# Designing a nanobody against a PadR family regulator

The target was a PadR family transcriptional regulator from Actinotalea, possibly a single domain of it.

Target sequence: MGLADTSESLQRALLPVATLRLVAHAPQHGYALIAALRAAGFTKAQGGTLYPLLRAMEEDGLVASRWEVPATGPARKVFEATSRGLARSAADEDTIEESLRTVRRLGAPGGSTT

Starting nanobody, numbered sequentially along the chain: EVQLLESGGGLVQPGGSLRLSCAASGRISDAYLLAWFRQAPGKERELVSEIWKDGETNYADSVKGRFTISRDNSKNTLYLQMNSLKPEDTAVYYCNAIRVRNYIAYEYWGQGTLVTVSS

Backbone model:
Amino acid sequence: MGLADTSESLQRALLPVATLRLVAHAPQHGYALIAALRAAGFTKAQGGTLYPLLRAMEEDGLVASRWEVPATGPARKVFEATSRGLARSAADEDTIEESLRTVRRLGAPGGSTT
Amino acid sequence: EVQLLESGGGLVQPGGSLRLSCAASGRISDAYLLAWFRQAPGKERELVSEIWKDGETNYADSVKGRFTISRDNSKNTLYLQMNSLKPEDTAVYYCNAIRVRNYIAYEYWGQGTLVTVSS
Repeated sequence: MGLADTSESLQRALLPVATLRLVAHAPQHGYALIAALRAAGFTKAQGGTLYPLLRAMEEDGLVASRWEVPATGPARKVFEATSRGLARSAADEDTIEESLRTVRRLGAPGGSTT
Repeated sequence: EVQLLESGGGLVQPGGSLRLSCAASGRISDAYLLAWFRQAPGKERELVSEIWKDGETNYADSVKGRFTISRDNSKNTLYLQMNSLKPEDTAVYYCNAIRVRNYIAYEYWGQGTLVTVSS
């Protein structure tokens, strides 16, 4: 068994973090979130992947949802970050930064530690 | 601001065909996603078909092989060709467009066009 492509694996791992950051940025419904994610370079974002993530985030209290009825068109379920979700989004960013620093340290000349 | 206006709905017999059009006031080539949705009385809205900026298309399982989404950027119009229509296809059909700017999706809806499939 070979290693998965790094770019594909990283996008898959970051999709939940990216999704939460977009919801924290502005309340949006799932279809809108898919479009925004694909525009940002997550070109494999799709309903089959995103809706289970949103459901899990809602169950964990990171997002809340409400129905909106637009002036035209069908009603939409809109997701909004909770205070817990905002805190988690900030923590996720810190985790990503520390992970990158760790990778860089391992490859640095001289192999320094701490 | 984008305004969307559907046309082409009407009464048709089972097995018949209709072509829906959605005229846009703004340039549809700027939309990241264009779609048709439908809502039958008493039912939740559902995605019928979509076409992405890169040309990728998707269809609901219930319409695959019978419906075809397309767009004509020169006429600034989105189309839905509906063949082999069934009574289950009776619904109000809505045109939908999504533009993305600064990672925010801006969604636009038409007012809908009624399709009735009945003997």

All structures and outcomes here came from a structural model, so they are plausible predictions that no experiment has checked.

## 1. D54P + E56H

With D54P + E56H, the modelled interaction got much weaker than that of the starting design, the current lead. In CDR2, E56 had formed a salt bridge with target R38, which D54 only grazed. The mutant could not be placed reliably on the target. Histidine is mostly uncharged and proline restricts the backbone, so either change could have been responsible.

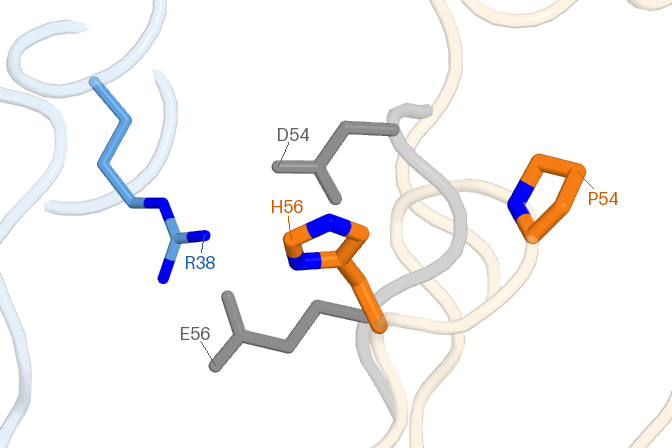
D54P + E56H near target R38, overlaid on the earlier pose, with old side chains gray, new ones orange and target residues blue. These views use one predicted model apiece and draw its polar contacts as dashes; the text counts only contacts that most of the models share.

## 2. V100W

V100W was expected to reduce affinity sharply. V100, in CDR3, had rested against A35, A36 and A39 on a target helix, and the mutant had no dependable binding mode. Alanines let a partner approach closely, probably leaving too little room for tryptophan.

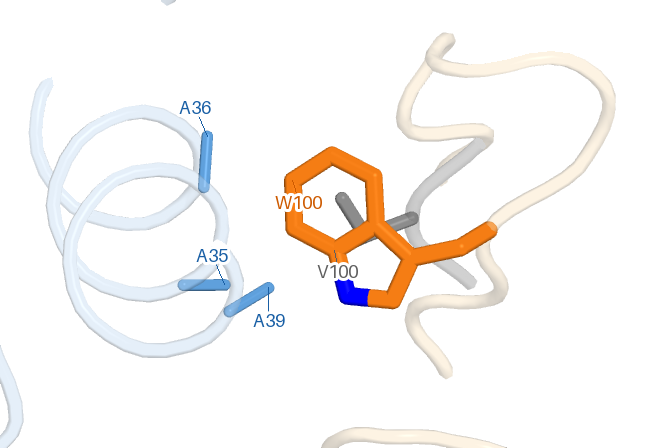
V100W overlaid on the earlier pose, with target A35, A36 and A39.

## 3. D54T

D54T left predicted affinity essentially unchanged. The CDR2 aspartate had scarcely reached target R38, and threonine made no lasting contact, suggesting that this charge contributed little.

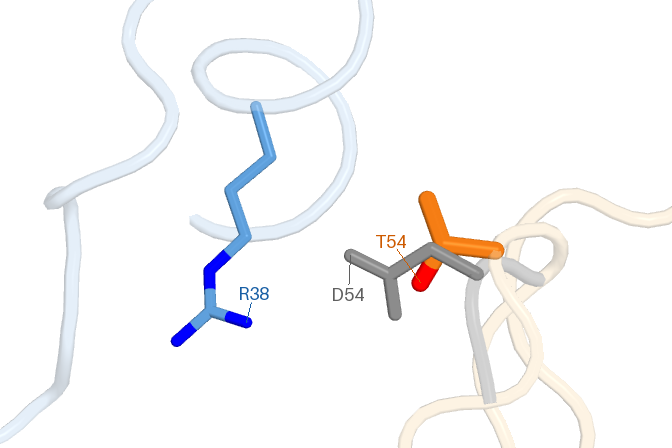
D54T beside target R38.

## 4. Y103F

In silico, Y103F performed on a par with the current lead. Both rings lay against target A40, so the hydroxyl of this CDR3 tyrosine appeared dispensable.

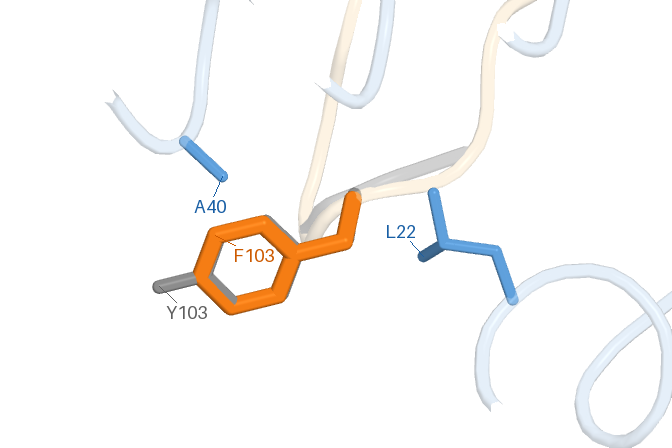
Y103F with target L22 and A40.

## 5. E107Y

The modelled interaction became far weaker with E107Y. This CDR3 glutamate had touched and hydrogen-bonded to target H29 while forming a salt bridge with target R76. With tyrosine, the model found no convincing complex, probably because a bulky neutral ring could not replace the carboxylate.

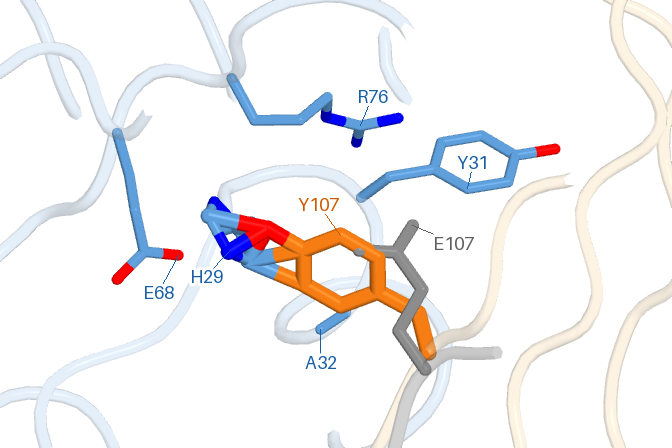
E107Y among target H29, Y31, A32, E68 and R76.

## 6. D54E + E107F

D54E + E107F underperformed badly in silico. Its placement on the target was uncertain. D54E kept the charge at a marginal CDR2 position, whereas phenylalanine could supply neither the hydrogen bond to target H29 nor the salt bridge to target R76. Given mutant 5, E107F was the likelier cause, though it was not tested alone.

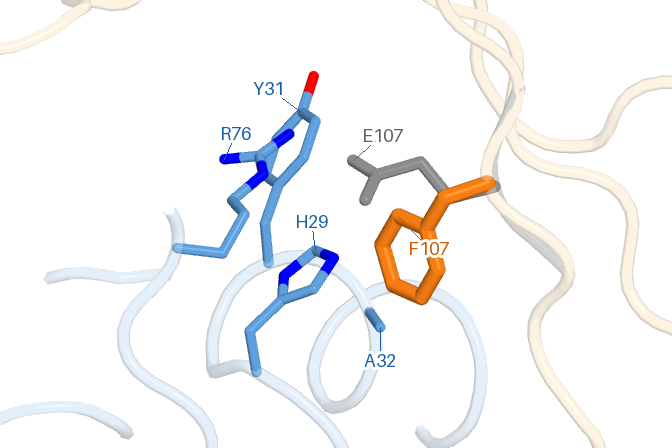
E107F overlaid on the earlier pose, with target H29, Y31, A32 and R76.

## 7. Y32K

Y32K made no appreciable difference to predicted binding. In CDR1, Y32 had leaned on target R38 and A39 and hydrogen-bonded to the backbone of that arginine. Lysine kept the packing without the bond, so neither the ring nor the bond seemed essential.

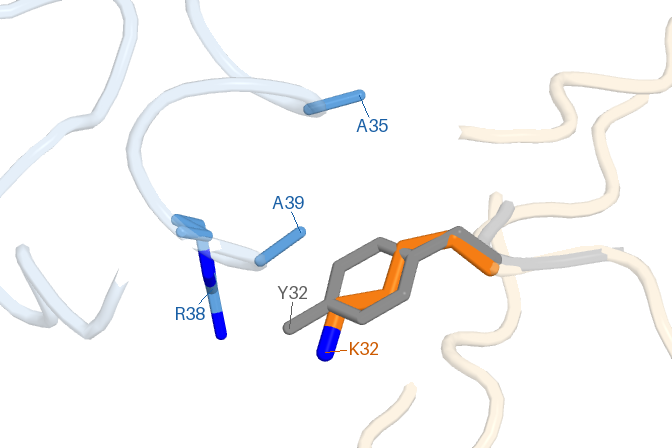
Y32K with target A35, R38 and A39.

## 8. L33I

With L33I, the modelled interaction held steady. The CDR1 leucine had sat against target Y31, and isoleucine touched both that ring and target A35. The extra contact brought no evident benefit, and the starting design remained the current lead.

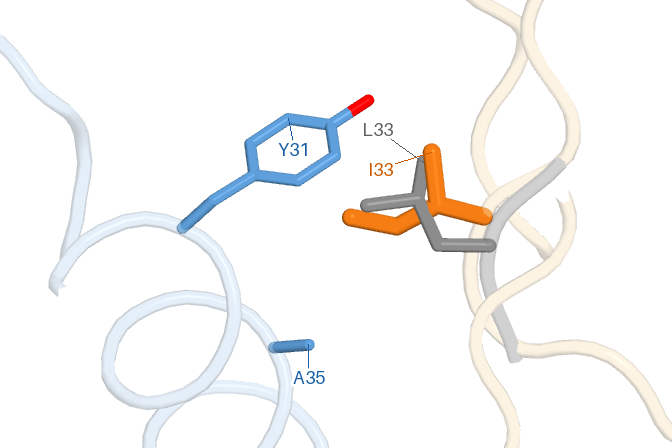
L33I next to target Y31 and A35.

## 9. L33R + N102T

A large drop in affinity was predicted for L33R + N102T. Binder L33 had offered a nonpolar surface to target Y31, while N102 in CDR3 only brushed target H25. No reliable complex emerged. A long, charged arginine may have fitted poorly beside the ring, but the effects of the changes could not be separated.

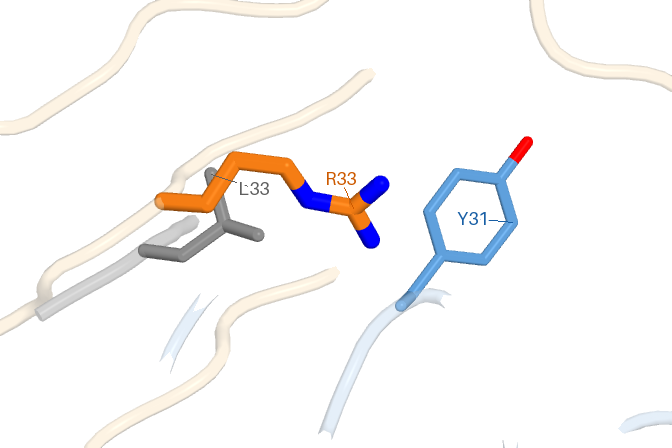
L33R beside target Y31.

## 10. L33D + I104Q

L33D + I104Q greatly underperformed the current lead in silico. Both changes replaced hydrophobic side chains with polar ones: L33 had contacted target Y31, and I104 in CDR3 had contacted target H25. The model could not settle on a binding mode. Burying an aspartate is costly, although the glutamine may also have contributed.

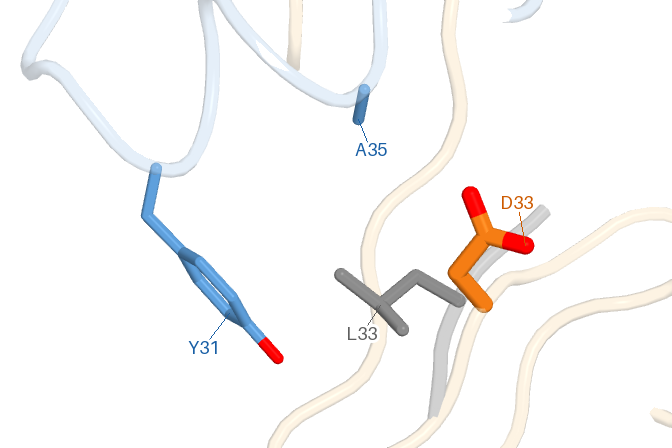
L33D overlaid on the earlier pose, with target Y31 and A35.

## 11. E56R

E56R made the modelled interaction much weaker. It put a positive charge where the CDR2 glutamate had paired with target R38, and the mutant lacked a trustworthy pose. Together with mutant 1, this suggested that the salt bridge was an important anchor.

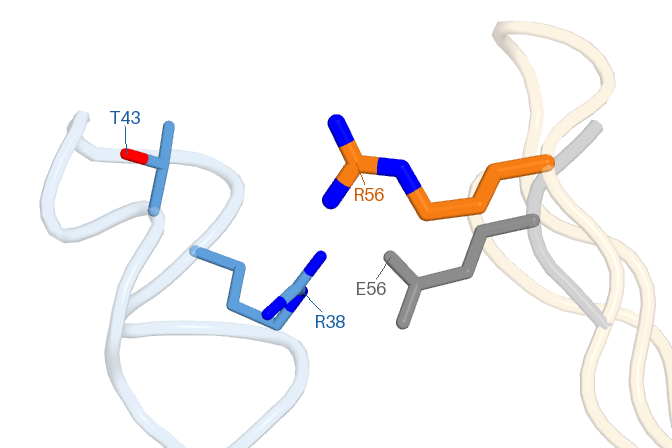
E56R with target R38 and T43.

## 12. Y32Q

Y32Q was expected to enhance affinity greatly and became the current lead. Glutamine kept the packing on target R38 and A39 and also reached target A35. The tyrosine's hydrogen bond to the target backbone disappeared, as did a contact between framework W109 and target T72.

Lysine had brought no gain here, so removing the ring was not enough. A slim, neutral side chain may have fitted the helix without placing a positive charge near target R38, though the contacts alone hardly explained so large an effect.

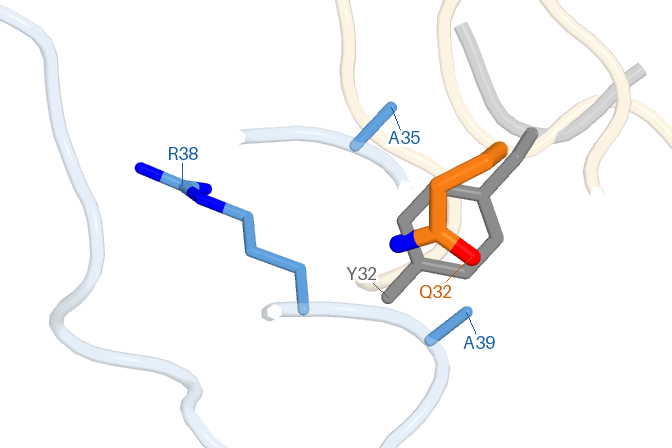
Y32Q against target A35, R38 and A39.

## 13. V100T

Tried on the new lead, V100T underperformed in silico. Threonine still touched target A35 and A39 but lost target A36. Elsewhere, binder F37 parted from target Y31, binder Y103 left target L22, and binder N102 lost a backbone hydrogen bond to target H25. Threonine resembles valine in shape, so this patch apparently preferred a nonpolar side chain as well as a small one.

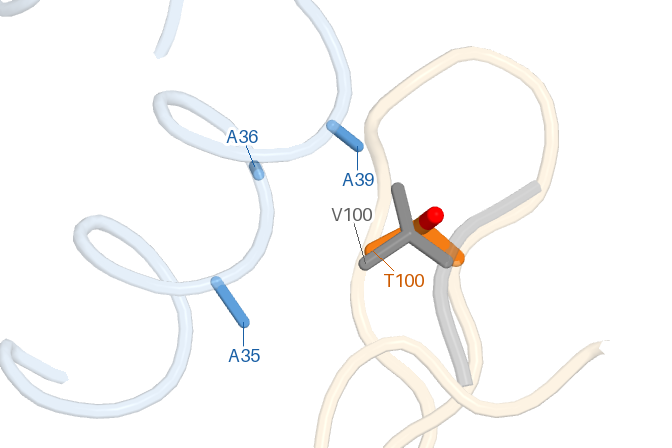
V100T facing target A35, A36 and A39.

## 14. I98Y + E107Y

For I98Y + E107Y, the modelled interaction was far weaker. In CDR3, I98 had contacted target Y31, whereas Y98 spread across target H29, Y31 and A32 and hydrogen-bonded to target R76. Binder Y107 touched target H29 but lacked the glutamate's hydrogen bond and salt bridge. Binder E50 gained packing on target Y31, while binder F37 lost it. The added contacts apparently could not make up for the missing carboxylate, though the effect of I98Y alone remained unknown.

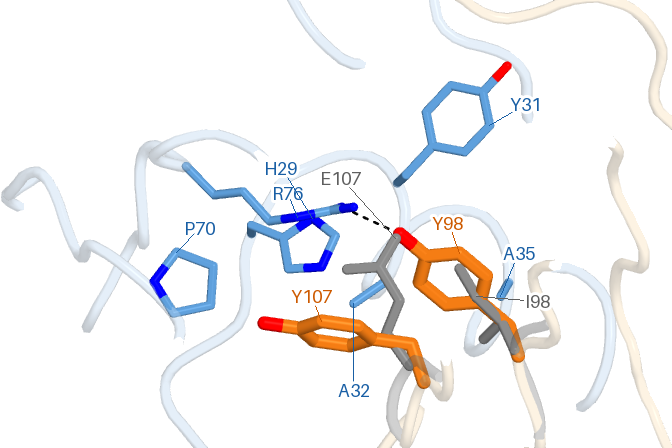
I98Y + E107Y among target H29, Y31, A32, A35, P70 and R76.

## 15. I28T + L33V

I28T + L33V outperformed the current lead in silico and replaced it. In CDR1, neither isoleucine nor threonine at position 28 made a consistent contact, and V33 lay against target Y31 as leucine had. These contacts did not explain the gain, and neither change could be credited alone.

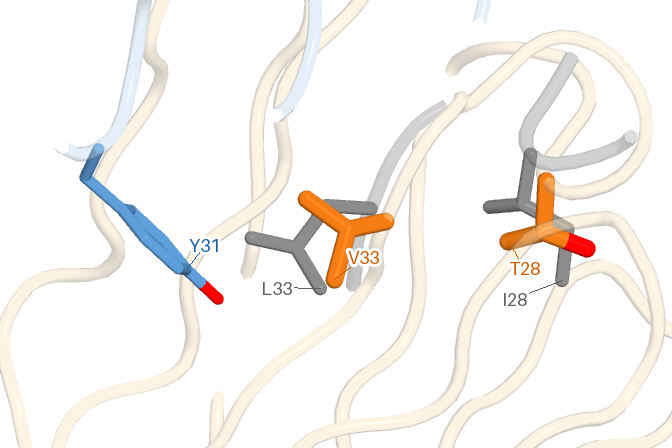
I28T + L33V with target Y31.

## 16. A105G

The modelled interaction got stronger with A105G, which was carried forward. Glycine kept this CDR3 position's backbone hydrogen bond to target Q28 and gave up the packing on target A32, while binder I104 gained contact with target Q28. Removing the methyl group may have let CDR3 settle more comfortably against the target loop.

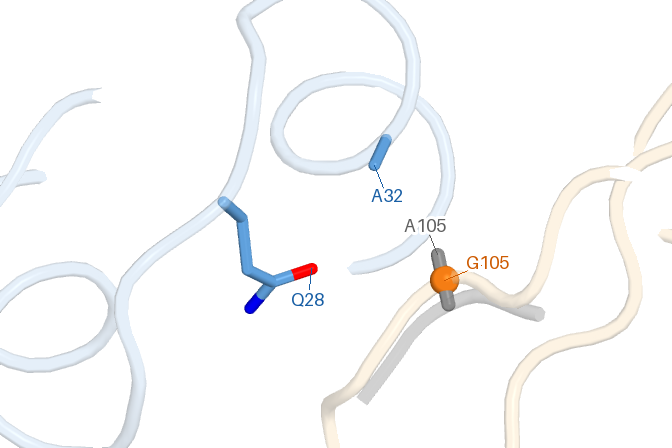
A105G with target Q28 and A32.

## 17. I104V

I104V was expected to leave affinity about the same, and the current lead was retained. The CDR3 isoleucine had touched target A26 and Q28, while the shorter valine reached only the glutamine. The contact with target A26 therefore seemed to matter little.

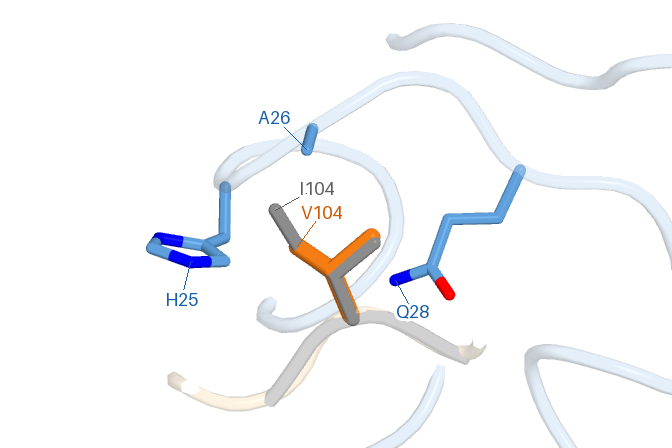
I104V near target H25, A26 and Q28.

## The final design

The best design was mutant 16, carrying I28T + Y32Q + L33V + A105G. It far outperformed the starting nanobody in silico, and its interface was modelled with confidence.

Final sequence: EVQLLESGGGLVQPGGSLRLSCAASGRTSDAQVLAWFRQAPGKERELVSEIWKDGETNYADSVKGRFTISRDNSKNTLYLQMNSLKPEDTAVYYCNAIRVRNYIGYEYWGQGTLVTVSS

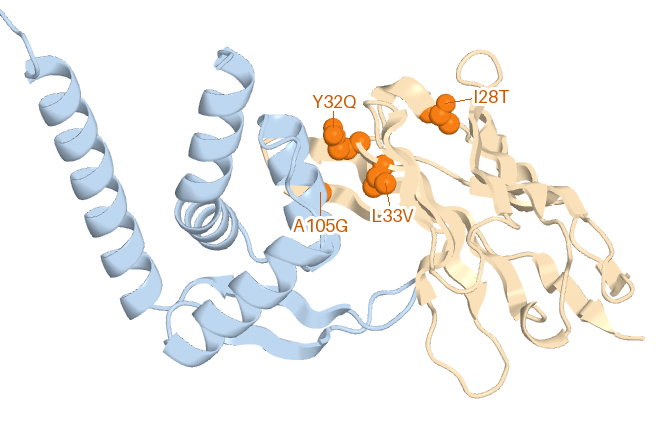
The final complex, with the target pale blue, the binder pale orange and side chains that differ from the start as orange spheres.

## What this target wants from a binder

The predictions favored acidic side chains at binder positions 56 and 107, with E56 pairing with target R38 and E107 engaging target H29 and R76. Every mutant that replaced either glutamate was predicted to bind far more weakly.

Along the target helix from Y31 to A39, they favored compact side chains: nonpolar valine at binder position 100, neutral glutamine at 32 and an aliphatic residue at 33. Binder F37, E50, W52 and I98 also surrounded target Y31, though none was varied alone. At binder position 105, glycine was preferred beside target Q28, while binder positions 54, 103 and 104 tolerated modest changes.

The predictions argued against aromatic rings at binder position 107, positive charge at 56, and bulk or polarity at 100. Charge at binder position 33 also looked unfavorable, although it was only tried alongside other changes.